# Nanobody mutations at a helical surface of an SCP2 domain

An aspartate in a loop marks one edge of a binding site made largely of methionine-rich and lysine-rich helices. The site belongs to an SCP2 domain-containing protein from Thermoplasmatales, and the binder is a 123-residue nanobody. All structures and binding outcomes here are computed predictions, untested by experiment.

Target sequence: MASSDILKEMIGQFSGNELVKKEIAGFDKTFQFSTTEGKDYFVTVTSGDVKFAEGKAPSASVTITGKDEVLSDLYLGKADPVMSYMSGKIKVSGDIMSATKIMGLLKKLKK

Starting nanobody: EVQLVESGGGLVQPGGSLRLSCAASGFTFSRGHIIGWVRRAPGKGEELVAYIWLEFDVTWYADSVKGRFTISADISKNTAYLQMNSLRVEDTAVYYCARSGGLGFSRGELSYWGQGTLVTVSS

The two are predicted to dock like this:
């Protein structure tokens, strides 16, 4: 299952989640994901709404790059975001503080 | 000046316990911080042992210490702790407390590191 499919499904599962709603209230960011295999997809968070799209965003607050398997493992809670970043398995550019918040939220949700 | 000061290290027998403390000064721990413990054993590189993600009250432990070590923080005392139980000779290292500059504890990423406290586990 491609990492993009996993993330899209998770976004659907988290709609209505009160912790997610609380943590992303007032959040207005676009997160670009780029696999080293060449697949691109992005997530737009606008006033508590989360939308998934294929391809490259017109502009992105954050870009997260990694192997498809690594990104899948992160979304599934099989890999730790801090360890993945420190080992170089993912590269994060742009608004690293927003990336940090979302990765922490994901880790909380996938404990 | 921003400082992290570790304490509580020492010599302990295998199977023993130690509690490390990390007091911050020059800044206040906030919920946006990730606080971690990194150790450096003789002849080895740095190993992240545990971290606590204050905003979400989420912890992580390296497999080598899981079940034996517990990280915690008391924001009101501006202090983080590492409780180390069932210590082994392999836990011998200098232990550093660090505050992340984002997702990582790299020294070049606006992270703050203490000077370290030595833990020696020896019979």
């Amino acid at each position: 299952m491609a990492s993009s499919d996993i993330l899209k499904e998770m976004i659907g599962q988290f709609s209505g989640n009160e912790l997610v709603k609380k943590e992303i209230a007032g959040f207005d960011k676009t997160f670009q994901f780029s696999t080293t295999e060449g697949k691109d997809y992005f997530v737009t968070v606008t006033s508590g709404d989360v939308k998934f799209a294929e391809g490259k965003a017109p502009s992105a607050s954050v870009t997260i790059t990694g192997k498809d398997e690594v990104l899948s493992d992160l979304y599934l809670g099989k890999a730790d975001p801090v360890m993945s970043y420190m080992s170089g398995k993912i590269k994060v550019s742009g608004d690293i503080m927003s990336a940090t918040k979302i990765m922490g939220l994901l880790k909380k949700l996938k404990k | 000046e921003v400082q992290l000061v570790e304490s509580g290290g020492g010599l302990v027998q295998p199977g023993g316990s130690l509690r490390l403390s990390c007091a911050a000064s020059g800044f206040t721990f906030s919920r946006g911080h990730i606080i971690g413990w990194v150790r450096r054993a003789p002849g080895k590189g740095e190993e992240l042992v545990a971290y606590i993600w204050l905003e979400f009250d989420v912890t992580w432990y390296a497999d080598s210490v899981k079940g034996r070590f517990t990280i915690s923080a008391d924001i009101s005392k501006n202090t983080a702790y590492l409780q180390m139980n069932s210590l082994r000779v392999e836990d011998t290292a200098v232990y550093y407390c660090a505050r992340s500059g984002g997702l990582g504890f790299s020294r070049g990423e606006l992270s703050y590191w203490g000077q370290g406290t030595l833990v020696t586990v020896s019979s």

Numbering runs sequentially along each chain and follows no antibody scheme. Each design is made from, and compared with, the current lead, initially the starting nanobody.

## G32S

Binder Gly32, in CDR1, grazes target Met97. Predicted affinity after G32S is sharply reduced. No reliable complex emerges, so contacts cannot explain the loss, although the loop may need glycine's small size or flexibility.

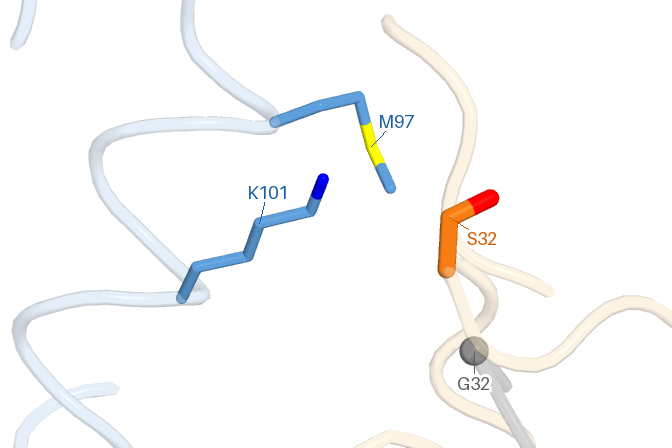
G32S near target Met97 and Lys101, with the old residue in gray, the new in orange and the target's in blue. These views use one predicted model apiece and draw its polar contacts as dashes; the text follows the consensus of the predictions, so the two can differ.

## S106R

Binder Ser106, in CDR3, has no persistent target contact. After S106R, the binder is predicted to bind tighter, and this design becomes the current lead. Arg106 lies against target Met86 and hydrogen-bonds to the backbone of Tyr85 and Met86, probably because it reaches carbonyls that serine cannot. The backbone of binder Leu103 gains a hydrogen bond to target Thr100, while binder Tyr51 loses contact with target Lys107.

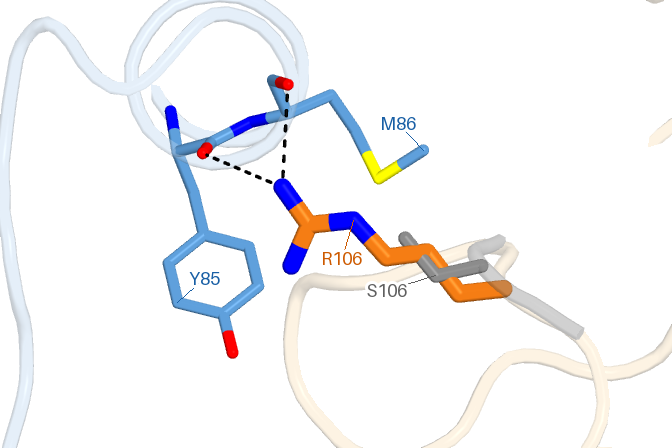
S106R beside target Tyr85 and Met86.

## Y51F

Binder Tyr51, in CDR2, hydrogen-bonds to target Asp80 and rests against it and Val82. With Y51F, the modelled binder holds the target far less firmly. It has no well-defined placement, and since only the hydroxyl is removed, the bond to Asp80 appears important.

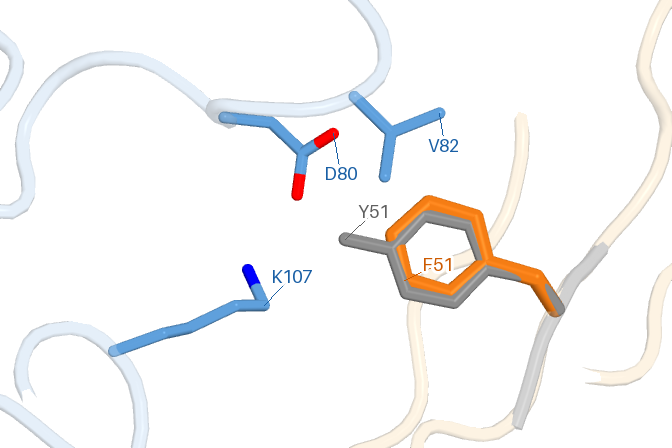
Y51F overlaid on the earlier pose, with target Asp80, Val82 and Lys107.

## E55M and E109G

Binder Glu55, in CDR2, forms a salt bridge with target Lys101 but lies near the like-charged Glu23. Binder Glu109, in CDR3, brushes target Tyr85. The double mutant is predicted to associate far less readily than the current lead, and its binding mode is unresolved. Losing the salt bridge or loosening CDR3 could be responsible.

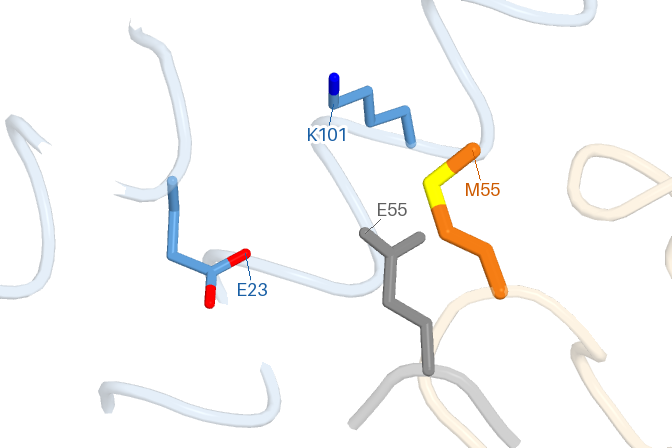
E55M with target Glu23 and Lys101.

## E109D

This mutation shortens binder Glu109, which only skims target Tyr85. E109D makes the nanobody bind about the same in the prediction and is not retained. Asp109 lightly touches target Tyr85 and Met86. Binder Val58 gains contact with target Lys111 and binder Arg106 loses its bond to Tyr85, changes that may offset each other.

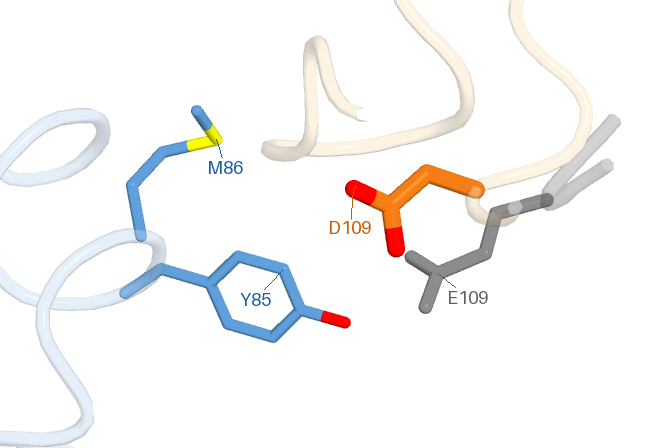
E109D with target Tyr85 and Met86.

## Y51M and L103Y

Binder Tyr51 bonds to target Asp80. Binder Leu103, in CDR3, nestles among target Tyr85, Thr100 and Met103, with its backbone bonded to Thr100. For this pair of mutations, computed binding gets much worse, and no dependable arrangement is found. Methionine lacks the hydroxyl and tyrosine may crowd the leucine's site, but the effects cannot be separated.

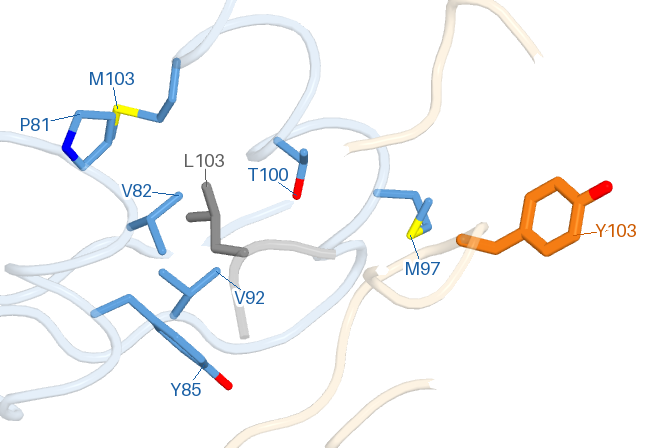
L103Y overlaid on the earlier pose, with target residues including Tyr85, Thr100 and Met103.

## F105V

Binder Phe105, in CDR3, leans on target Val82. Expected affinity after F105V is greatly reduced. The complex becomes uncertain, plausibly because valine is too short to cover this hydrophobic surface.

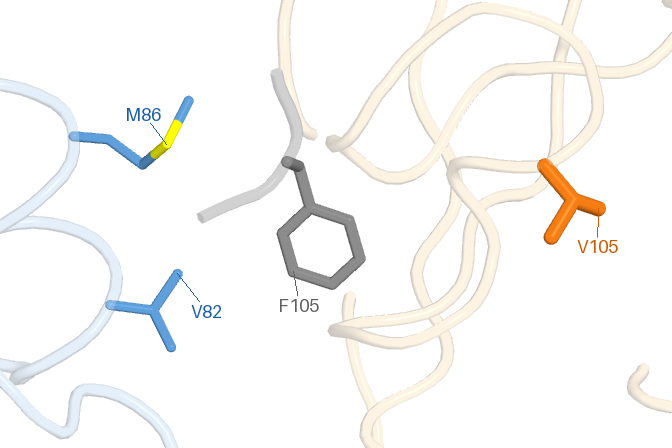
F105V overlaid on the earlier pose, with target Val82 and Met86.

## G102D and R106K

Binder Gly102, in CDR3, makes glancing contact with target Ile96, Met97 and Thr100, while binder Arg106 bonds to the target backbone at Tyr85 and Met86. After both mutations, the binder is predicted to bind far more loosely, with no settled orientation. Aspartate may be costly beside nonpolar residues, or lysine may fail to reproduce arginine's hydrogen bonds.

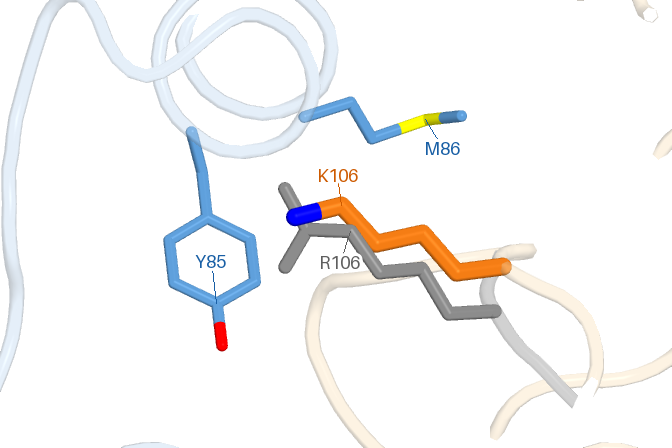
R106K with target Tyr85 and Met86.

## Y51A

This mutation removes the ring and hydroxyl with which binder Tyr51 meets target Asp80 and Val82. With Y51A, the modelled binder holds the target much less firmly and yields no credible complex. Phenylalanine, methionine and alanine all lack the hydroxyl, which suggests a shared cause for their results.

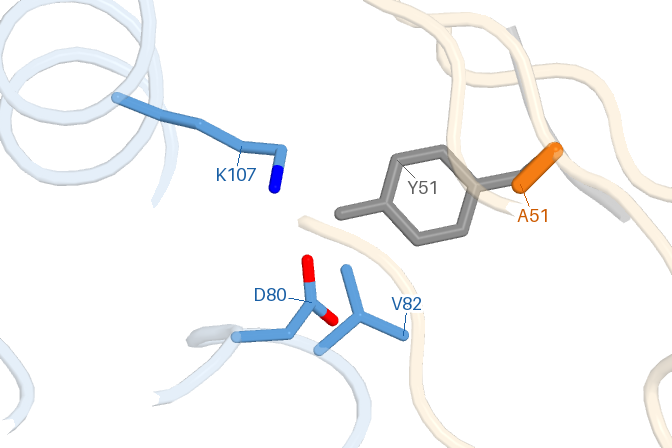
Y51A overlaid on the earlier pose, with target Asp80, Val82 and Lys107.

## L110S

Binder Leu110, in CDR3, makes no lasting contact with the target. L110S makes the nanobody bind better in the prediction and joins S106R in the current lead. Ser110 also stays off the target, and binder Trp53 loses contact with target Lys107. The contacts do not explain the gain; an effect on loop shape is possible.

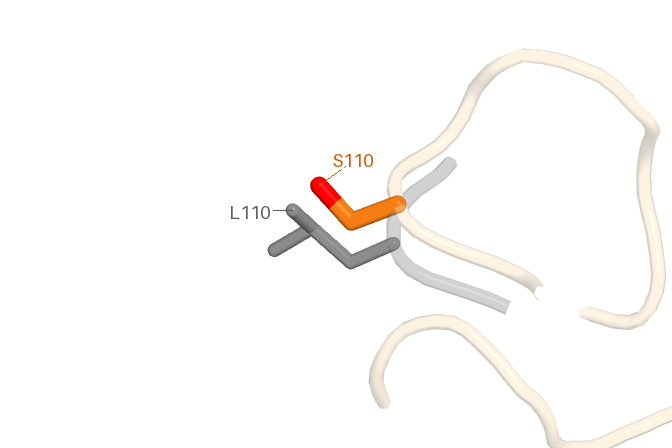
L110S, with no target residue close enough to draw.

## G101L and G102H

In CDR3, binder Gly101 brushes target Ile96, and binder Gly102 skims target Ile96, Met97 and Thr100. With these mutations, computed binding gets better, and both enter the current lead. Binder Leu101 meets target Met97, and binder His102 rests against target Ile96 and Thr100.

Elsewhere, binder Arg31 gains a salt bridge with target Glu23, and binder Tyr51 and Val58 reach target Lys107 and Lys111, respectively. Binder Glu109 loses a hydrogen bond to target Tyr85. Fuller coverage of the nonpolar patch probably helps, but neither mutation can be credited alone.

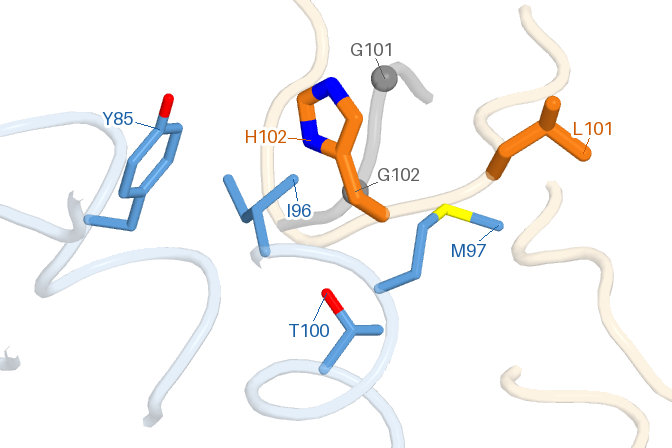
G101L and G102H with target Tyr85, Ile96, Met97 and Thr100.

## F56L

Binder Phe56, in CDR2, lies among target Glu23, Lys101, Gly104, Leu105 and Lys108. The F56L design is predicted to associate less readily than the current lead. Leu56 retains only Gly104 and Lys108, adding a hydrogen bond from its backbone to the latter. Binder Arg31 loses its salt bridge, and binder Tyr51 leaves target Lys107. The broad aromatic ring seems to fill this site better.

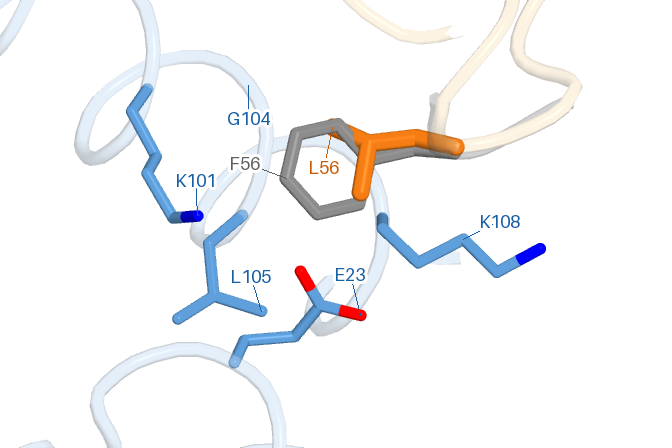
F56L with target Glu23, Lys101, Gly104, Leu105 and Lys108.

## W53M

Binder Trp53, in CDR2, spans target Pro81, Val82, Thr100, Met103 and Gly104. Predicted affinity after W53M is improved, and this design becomes the current lead. Met53 keeps only the Gly104 contact. Binder Tyr51 also parts from target Lys107, and binder Leu101 from target Met97. These losses do not explain the gain, though a flexible, slimmer side chain may relieve crowding.

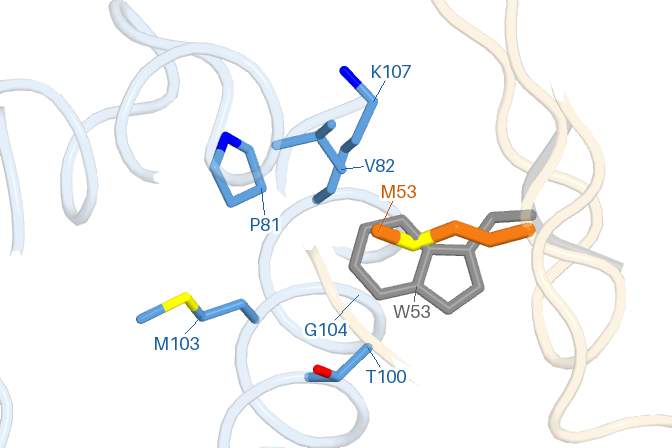
W53M with target Pro81, Val82, Thr100, Met103, Gly104 and Lys107.

## L103R

Binder Leu103 now sits among target Pro81, Val82, Tyr85, Thr100 and Met103, keeping its backbone bond to Thr100. L103R makes the nanobody bind far worse in the prediction, leaving its placement uncertain. The largely nonpolar pocket probably cannot accommodate a long, charged side chain.

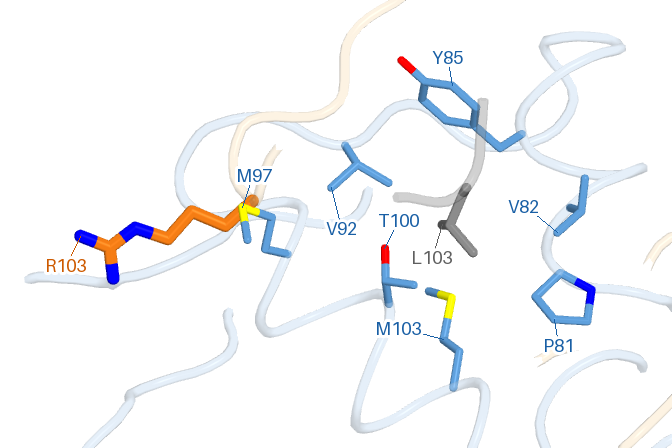
L103R overlaid on the earlier pose, with target residues including Pro81, Val82, Tyr85, Thr100 and Met103.

## E55W and V58Y

In CDR2, binder Glu55 pairs with target Lys101, and binder Val58 lies against target Lys107 and Lys108. For this combination, computed binding gets much worse. Trp55 touches Lys101 without a salt bridge, while Tyr58 contacts Lys107 and hydrogen-bonds to target Asp80.

Binder Ile34 gains contact with target Thr100, but binder Met53 leaves target Gly104, and binder Leu103 loses its contact with target Pro81 and its bond to Thr100. Together, the larger rings may displace the binder.

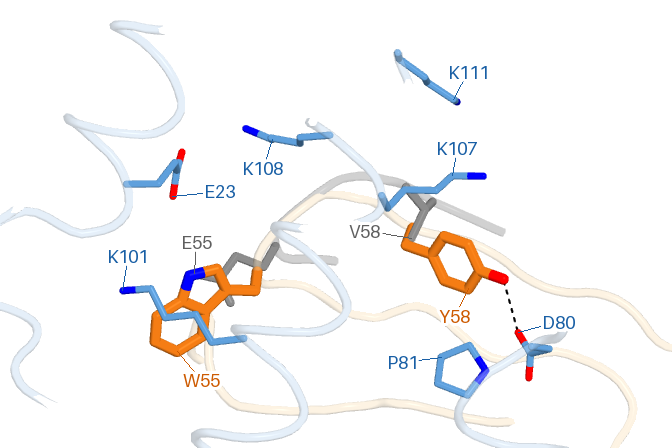
E55W and V58Y with target residues including Glu23, Asp80, Lys101, Lys107 and Lys108.

## E109A

Binder Glu109 has only marginal contact with target Tyr85. Expected affinity after E109A is essentially unchanged, and the current lead stands. Ala109 has no consistent target contact. Together with E109D, this suggests that the side chain contributes little.

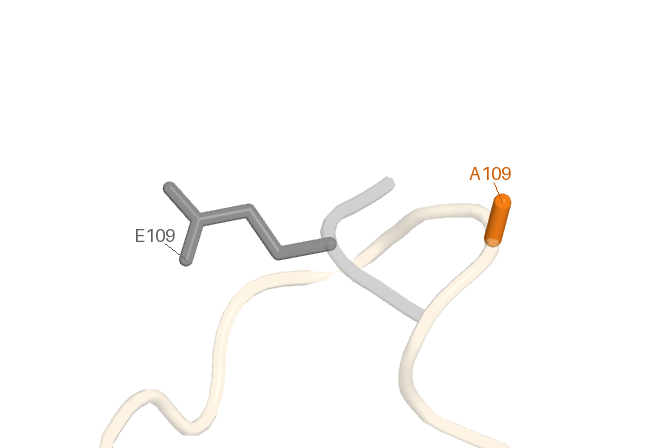
E109A, with the old binder overlaid on the new pose and no target residue close enough to draw.

## D57G

Binder Asp57, in CDR2, has no stable contact with the target. After D57G, the binder is predicted to bind much as before, and the mutation is not kept. Gly57 likewise stays clear, consistent with a position outside the interface.

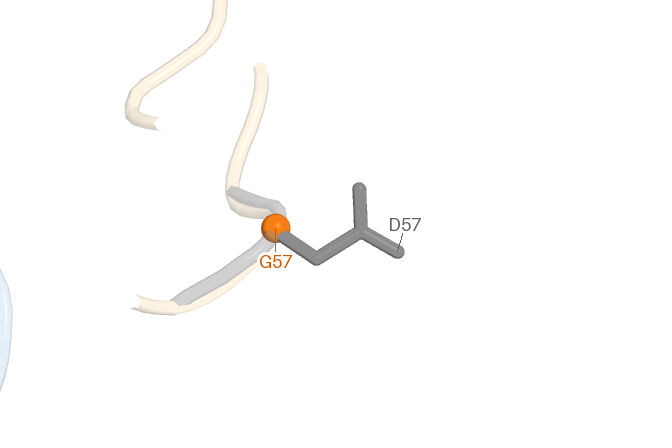
D57G, with no target residue near enough to show.

## W53M, G101L, G102H, S106R and L110S combined

The best design overall carries these five mutations. It has a confidently modelled interface and is predicted to bind far better than the starting nanobody.

Final sequence: EVQLVESGGGLVQPGGSLRLSCAASGFTFSRGHIIGWVRRAPGKGEELVAYIMLEFDVTWYADSVKGRFTISADISKNTAYLQMNSLRVEDTAVYYCARSLHLGFRRGESSYWGQGTLVTVSS

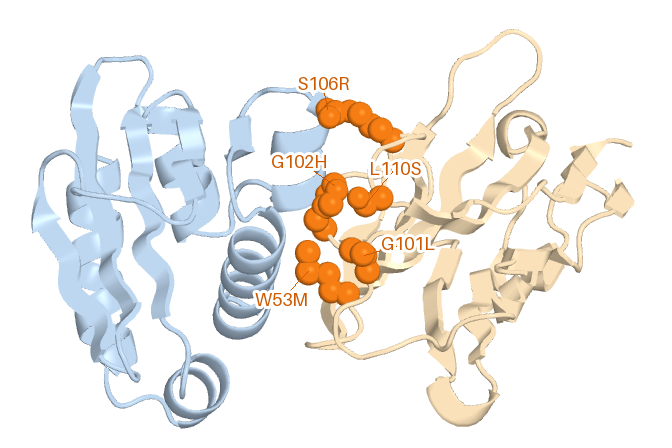
The final complex, with the target in pale blue, the binder in pale orange and side chains that differ from the start as orange spheres.

## What the predictions favor

The predictions favor hydrophobic coverage by CDR2 and CDR3, bordered by specific polar contacts. In CDR3, that means leucine at 103 in the pocket around target Val82, Tyr85 and Met103, and phenylalanine at 105 over target Val82 and Met86. Arginine at 106 reaches the target backbone, and the binder pair Leu101 and His102 is preferred to glycines near target Ile96.

In CDR2, the preferences are a tyrosine hydroxyl at 51 for target Asp80, an aromatic ring at 56, and methionine over tryptophan at 53. Binder Val58 and Trp60 add packing, while binder Glu55 and CDR1 Arg31 pair with target Lys101 and Glu23, respectively, although none of these four is tested alone. Away from the main contacts, binder position 110 favors serine over leucine, 57 tolerates glycine, and 109 tolerates aspartate or alanine.

The predictions argue against serine at binder position 32, losing the hydroxyl at 51, arginine at 103, smaller aliphatic residues at 56 or 105, and bulky rings at 55 and 58 together.